Mutating a minibinder against an abortive infection family protein

The target is an abortive infection family protein from Gammaproteobacteria, possibly a single domain of it. The site is a largely helical surface, together with the start of the chain and nearby loops. The binder has 66 residues.

Target sequence: MADADSLLVSSGAPSVIDRIHTAMHGFLKAACKEAGVILPEGATLTQTYKALRTQHPALKLLGEHDGEIGRILASFAAVLDALNTLRNHGSVAHPNDKLIEVAEGSLVVNATRTIFHYLSQKLSL

Starting binder: MKKPTEKELIKAMKKMTFEEFEKEYVNSGLITKKEQFDAFVEFMDEVGYESPYKLKDAQKMLSKFL

The two are predicted to dock like this:
């Protein structure tokens, strides 16, 4: 079984975080490319999401009728920024590295799944 | 036939569609879905925005993972 939950159990949170970050980044870049959204060279995961959210026709107007939905979408940027930070720490050796526990790994997986499913729906995927 | 390395899978992904890759490598039994996903992740890291894969193909891969 190759899903994120299986990877979390078999290989630990750092492995799943790295895979989710890279896959989500690629997905958002593909969404930007299809929509004609131009990205700066080296755009981070968060920068890619923000560019997509602000410029994609299906996403860019949501704040006017649904202020609370707009707040949730802005919060997704913070979630993705945290994912990027966790990925970076997981790739750096530390004398007393503490591995992210299963519960925190599950939190990250579930948060990313939520963002991914919403975007898939709004982008008609 | 010998099992392709991840490097060979990434090279194949650069030159064919997602559907062609699945038929040649996954449906054939040469690699598992886990191996496809692992290679896909490294492929997207390498080619990023310039990937020949369509948005719907990226969604399919991530949908199976998430």
């Amino acid at each position: 079984m190759a899903d994120a939950d299986s990877l979390l159990v078999s290989s630990g949170a750092p492995s799943v975080i790295d895979r989710i970050h890279t896959a989500m980044h690629g997905f958002l870049k593909a969404a930007c490319k299809e929509a004609g959204v131009i990205l700066p060279e080296g755009a981070t995961l968060t920068q890619t999401y923000k560019a997509l959210r602000t410029q994609h026709p299906a996403l860019k107007l949501l704040g006017e009728h649904d202020g609370e939905i707009g707040r949730i979408l802005a919060s997704f940027a913070a979630v993705l920024d945290a994912l990027n930070t966790l990925r970076n720490h997981g790739s750096v050796a530390h004398p007393n590295d503490k591995l992210i526990e299963v519960a925190e790994g599950s939190l990250v997986v579930n948060a990313t799944r939520t963002i991914f499913h919403y975007l898939s729906q709004k982008l008609s995927l | 036939m010998k099992k392709p390395t991840e490097k060979e899978l990434i090279k194949a992904m650069k030159k064919m569609t997602f559907e062609e890759f699945e038929k040649e490598y996954v449906n054939s039994g040469l690699i598992t879905k886990k191996e496809q996903f692992d290679a896909f992740v490294e492929f997207m890291d390498e080619v990023g925005y310039e990937s020949p894969y369509k948005l719907k193909d990226a969604q399919k891969m991530l949908s199976k993972f998430l």

All structures here are computed, and every effect on binding is judged from these models rather than measured. Each mutant is made from, and compared with, the working design, the best so far. Mutated residues are always the binder's.

Mutant 1 puts isoleucine in place of Ala58, which rests against target Phe27 from the binder's fourth helix. The predicted interface is plausibly more stable. Ile58 keeps the same partner, and its larger hydrophobic side chain probably covers the ring better. This becomes the working design.

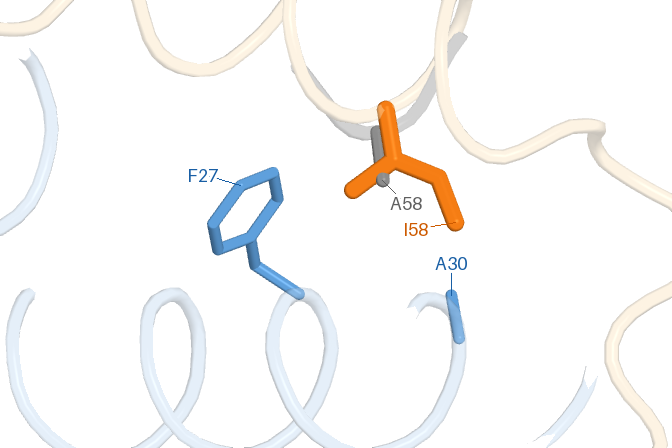
Isoleucine in place of Ala58 beside target Phe27 and Ala30, with the old side chain gray, the new one orange and target residues blue. Throughout, dashed lines are the polar contacts of just the one model drawn; the text goes by what most predictions agree on, which may be fewer bonds.

Mutant 2 changes the third helix: arginine in place of Lys34, near the similarly charged target Arg19, and asparagine in place of Asp45, which touches target Thr22. Predicted binding probably persists unchanged. Arg34 reaches target Leu7 but leaves two positive charges close together, while Asn45 only grazes Thr22. Neither mutation is kept.

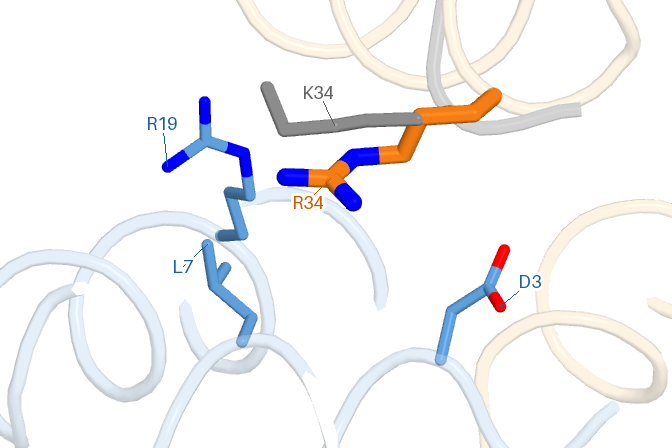
Arginine in place of Lys34, with target Asp3, Leu7 and Arg19.

Mutant 3 has serine in place of Met44, valine in place of Ser63 and histidine in place of Leu66. Met44 lies against target Gly26, Ser63 against target Phe116, and the terminal Leu66 against target Ile20, Arg113 and Phe116. My read of the prediction: probably a large loss in affinity. No reliable complex emerges. Losing two hydrophobic side chains may be the cause, but the mutations cannot be separated.

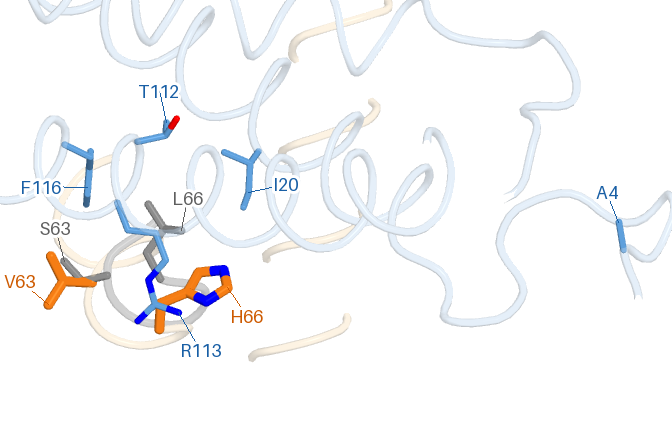
Histidine in place of Leu66 and valine in place of Ser63, near target Ile20, Arg113 and Phe116.

Mutant 4 has leucine in place of both Val41 and Gln59, and phenylalanine in place of Leu62. On the target, Val41 touches Thr22, Gln59 touches Phe27, Phe116 and Leu125, and Leu62 touches Ala23, Phe27 and Phe116. Modelled binding comes out far weaker than for the working design. Both leucines gain partners, yet binder Ile58 loses target Phe27. The bulkier Phe62 may push its neighbours out of position.

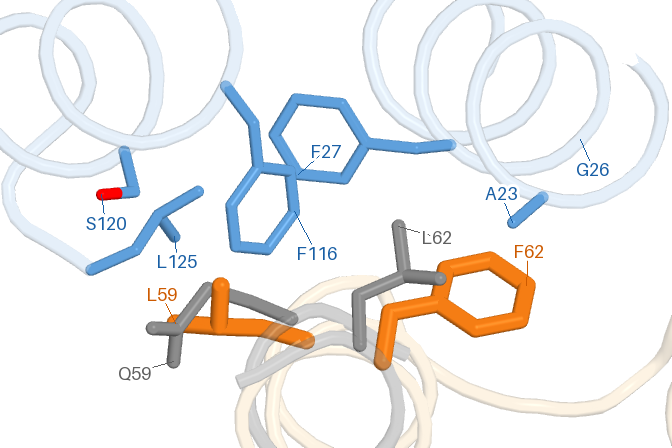
Leucine in place of Gln59 and phenylalanine in place of Leu62, with target Ala23, Phe27, Phe116 and Leu125.

Mutant 5 puts asparagine in place of Gln59, the fourth-helix residue spanning target Phe27, Phe116 and Leu125. The predicted interface is plausibly far less stable, and the binder finds no convincing position. Asparagine keeps the amide but is one methylene shorter, so reach seems to matter here.

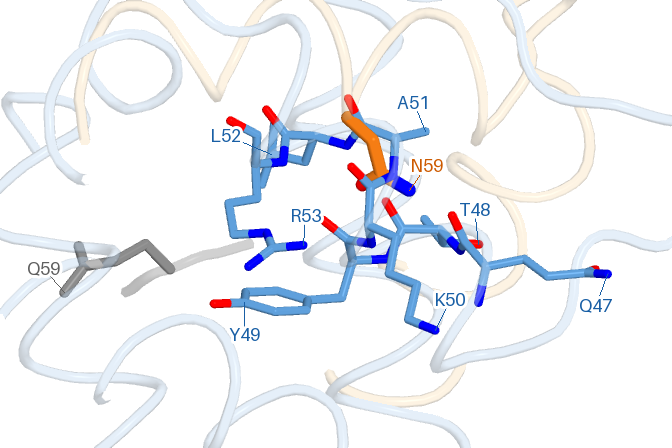
Asparagine in place of Gln59, overlaid on the earlier design's pose, with target residues Gln47 through Arg53.

Mutant 6 has lysine in place of Phe37, methionine in place of Leu55 and asparagine in place of Leu62. On the target, Phe37 touches Arg19, Leu55 covers Phe27, Ala30, Ala31, Glu34 and Leu125, and Leu62 meets Ala23, Phe27 and Phe116. Predicted binding probably deteriorates sharply. The model gives no dependable arrangement. A positive charge near Arg19 and a polar group facing aromatic rings are both plausible causes.

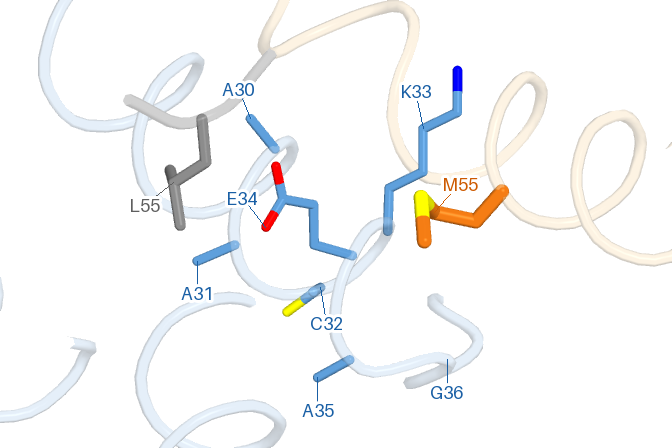
Methionine in place of Leu55, overlaid on the earlier design's pose, with target residues Ala30 through Gly36.

Mutant 7 has tyrosine in place of Ile58 and methionine in place of Gln59, both contacts of target Phe27, and proline in place of Lys64, which skims target Ala2 and Asp3. My read of the model: probably a loss in affinity. Tyr58 spreads onto target Gly26 and Ala30, but Met59 loses target Phe116 and Leu125, and binder Phe65 leaves target Ala4, Leu7 and Ile20. Proline may distort the end of the helix, though its share is uncertain.

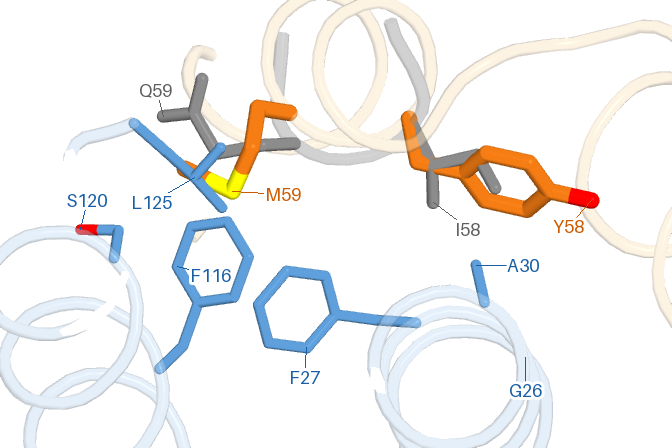
Methionine in place of Gln59 and tyrosine in place of Ile58, with target Gly26, Phe27, Ala30 and Ser120.

Mutant 8 puts valine in place of Leu55, which covers the target patch around Phe27, Ala30 and Leu125. Predicted binding comes out about equal to the working design's. Val55 retains every partner and adds a backbone hydrogen bond to target Glu34, so a smaller aliphatic residue apparently suffices. The working design keeps leucine.

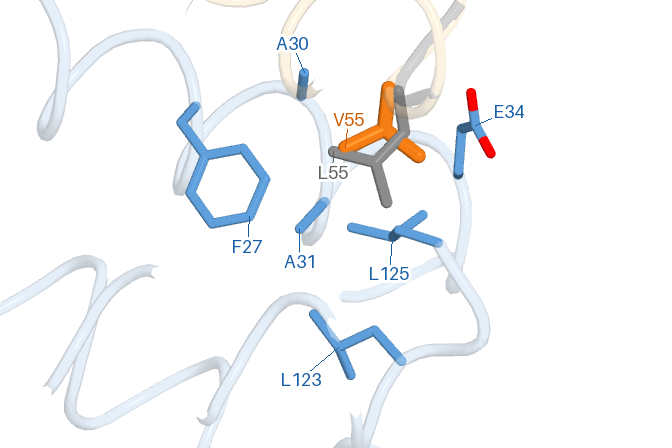
Valine in place of Leu55, with target Phe27, Ala30, Ala31, Glu34 and Leu125.

Mutant 9 has valine in place of Leu62, which meets target Ala23, Phe27 and Phe116, and alanine in place of Phe65, which nestles among target Asp3, Ala4, Leu7 and Ile20. The modelled interface is plausibly much less stable. Ala65 retains only the backbone hydrogen bond to Ala4, and both Val62 and binder Ile58 lose Phe27. The smaller side chains probably leave hydrophobic surface uncovered.

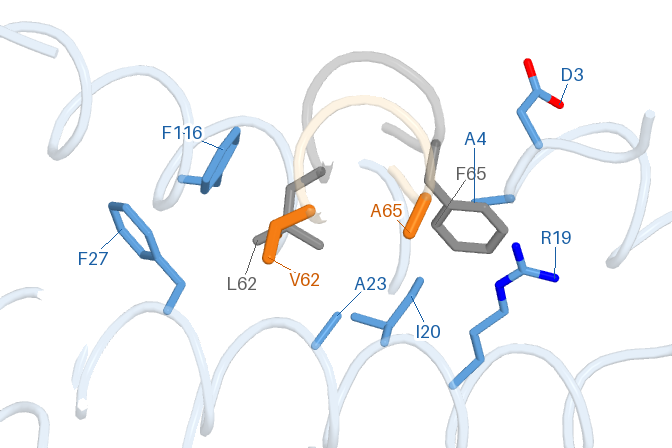
Alanine in place of Phe65 and valine in place of Leu62, with target Ala4, Ile20, Ala23, Phe27 and Phe116.

Mutant 10 has glutamate in place of both Lys34 and Asp38, and leucine in place of Val41. Lys34 sits near target Arg19, Asp38 forms a salt bridge with it, and Val41 touches target Thr22. Predicted binding probably improves. Glu34 hydrogen-bonds to the backbone of target Ala2, Glu38 keeps the salt bridge, and Leu41 extends to target Arg19 and Ala23. Binder Gln59 also gains a hydrogen bond to target Ser120. Relieved repulsion and fuller packing may both contribute. All three mutations enter the working design.

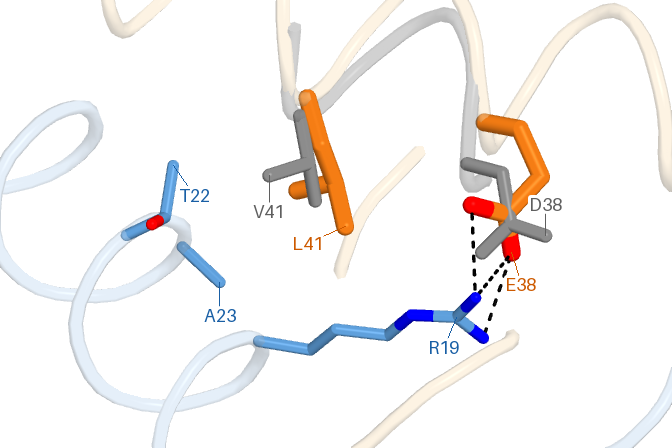
Leucine in place of Val41 and glutamate in place of Asp38, with target Arg19, Thr22 and Ala23.

Mutant 11 has aspartate in place of Glu38, the partner of target Arg19, and asparagine in place of Gln59, which touches target Phe27, Phe116, Ser120 and Leu125. My read of the prediction: probably a loss in affinity. The salt bridge and the hydrogen bond to Ser120 survive, but Asn59 and binder Ser63 both lose Phe116. Poorer coverage of that ring is a likely reason.

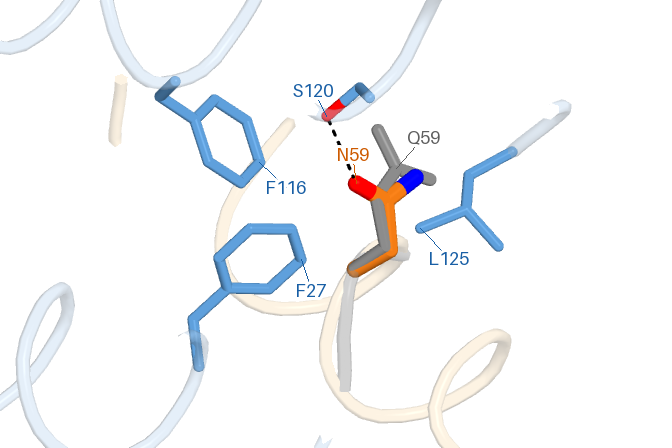
Asparagine in place of Gln59, with target Phe27, Phe116, Ser120 and Leu125.

Mutant 12 puts only asparagine in place of Gln59, the hydrogen-bond partner of target Ser120. Computed binding comes out far weaker than for the working design, with no trustworthy placement. This again suggests that the amide needs glutamine's length. The contacts do not explain why mutant 11 suffers less.

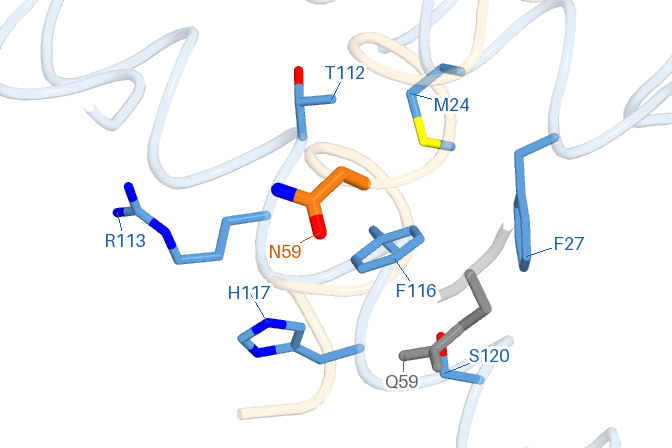
Asparagine in place of Gln59, overlaid on the earlier design's pose, with target Phe27, Phe116, His117 and Ser120.

Mutant 13 has methionine in place of Lys33, which brushes target Met1, and asparagine in place of both Gln59 and Ser63, each a contact of target Phe116. The predicted interface is plausibly far less stable. No credible complex forms. Asn59 does this on its own, so little can be learned about the other mutations.

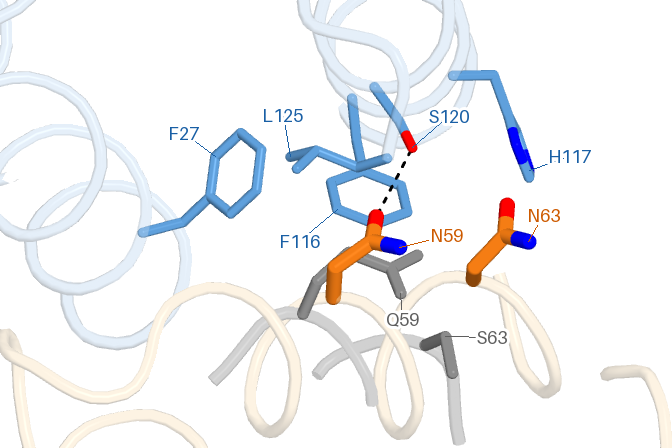
Asparagine in place of Gln59 and Ser63, with target Phe27, Phe116, His117 and Ser120.

Mutant 14 has leucine in place of Gln59, asparagine in place of Ser63 and tyrosine in place of Leu66. All three original residues touch target Phe116. Predicted binding probably deteriorates greatly. Leu59 keeps its packing but has no amide for target Ser120, Asn63 hardly meets Phe116, and Tyr66 trades target Ile20 for packing against Thr112 and Arg113. Any of these could be costly.

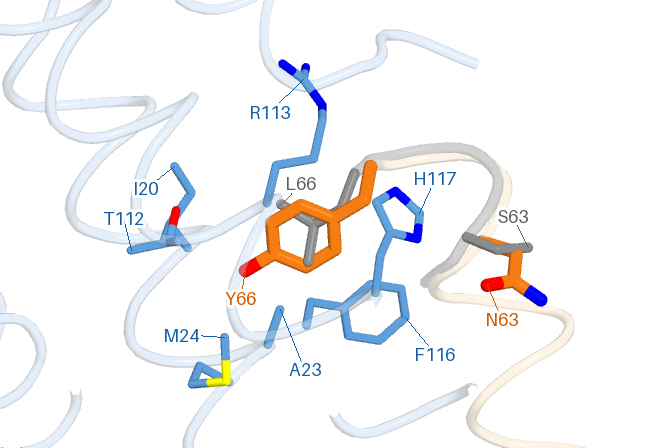
Tyrosine in place of Leu66 and asparagine in place of Ser63, with target Ile20, Thr112, Arg113 and Phe116.

Mutant 15 has aspartate in place of Glu34, which hydrogen-bonds to the backbone of target Ala2, and asparagine in place of Ser51, a loop residue with a backbone hydrogen bond to target Lys33. My read of the model: probably a gain in affinity. Both bonds persist, and Asp34 now also rests against target Met1. The shorter acid may fit more snugly, but Asn51 could contribute too. Both mutations join the working design.

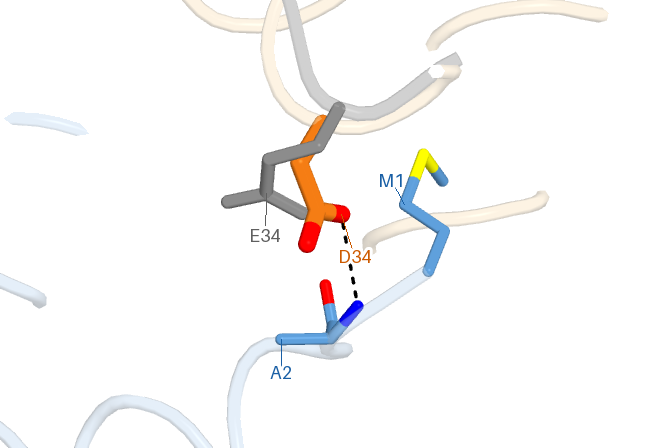
Aspartate in place of Glu34, with target Met1 and Ala2.

Mutant 16 has aspartate in place of Glu38, serine in place of Asn51 and valine in place of Ile58. The original residues contact target Arg19, Lys33 and Phe27, respectively. Predicted binding comes out weaker than for the working design. The salt bridge and backbone hydrogen bond remain, but Val58 touches target Ala30 instead of Phe27. Losing the ring is a plausible cause, in keeping with mutant 1.

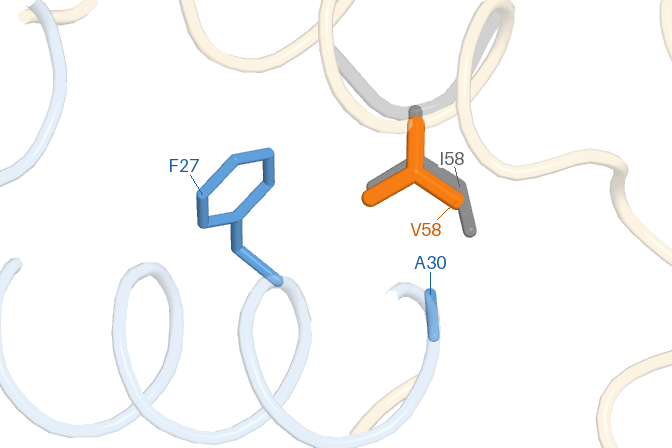
Valine in place of Ile58, with target Phe27 and Ala30.

The best design overall is mutant 15, carrying Asp34, Glu38, Leu41, Asn51 and Ile58. It is predicted to bind far better than the starting binder, with a confidently modelled interface.

Final binder: MKKPTEKELIKAMKKMTFEEFEKEYVNSGLITKDEQFEAFLEFMDEVGYENPYKLKDIQKMLSKFL

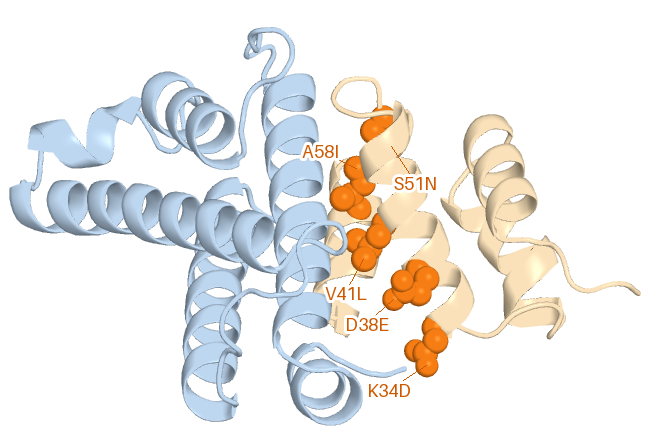
The final complex, with the target pale blue, the binder pale orange and side chains that differ from the start as orange spheres.

The predictions favor a well-fitted hydrophobic face on the binder's fourth helix. Leucine or valine at 55, isoleucine at 58 and leucine at 62 cover target Phe27, while binder Phe65 and Leu66 cover target Ile20 and its surroundings. Position 59 does best with glutamine, long enough to meet target Phe116 and polar enough to hydrogen-bond to target Ser120.

On the third helix, the favored combination is an acid at 34 by the start of the target chain, glutamate at 38 for target Arg19, and leucine at 41 over target Thr22 and Ala23. In the following loop, binder Tyr49 and Asn51 hold the target around Lys33, although Tyr49 is never varied.

The predictions argue most firmly against asparagine at 59. Less directly, since these changes come in groups, they discourage positive charge near target Arg19, proline at 64, and replacing binder Leu62, Phe65 or Leu66.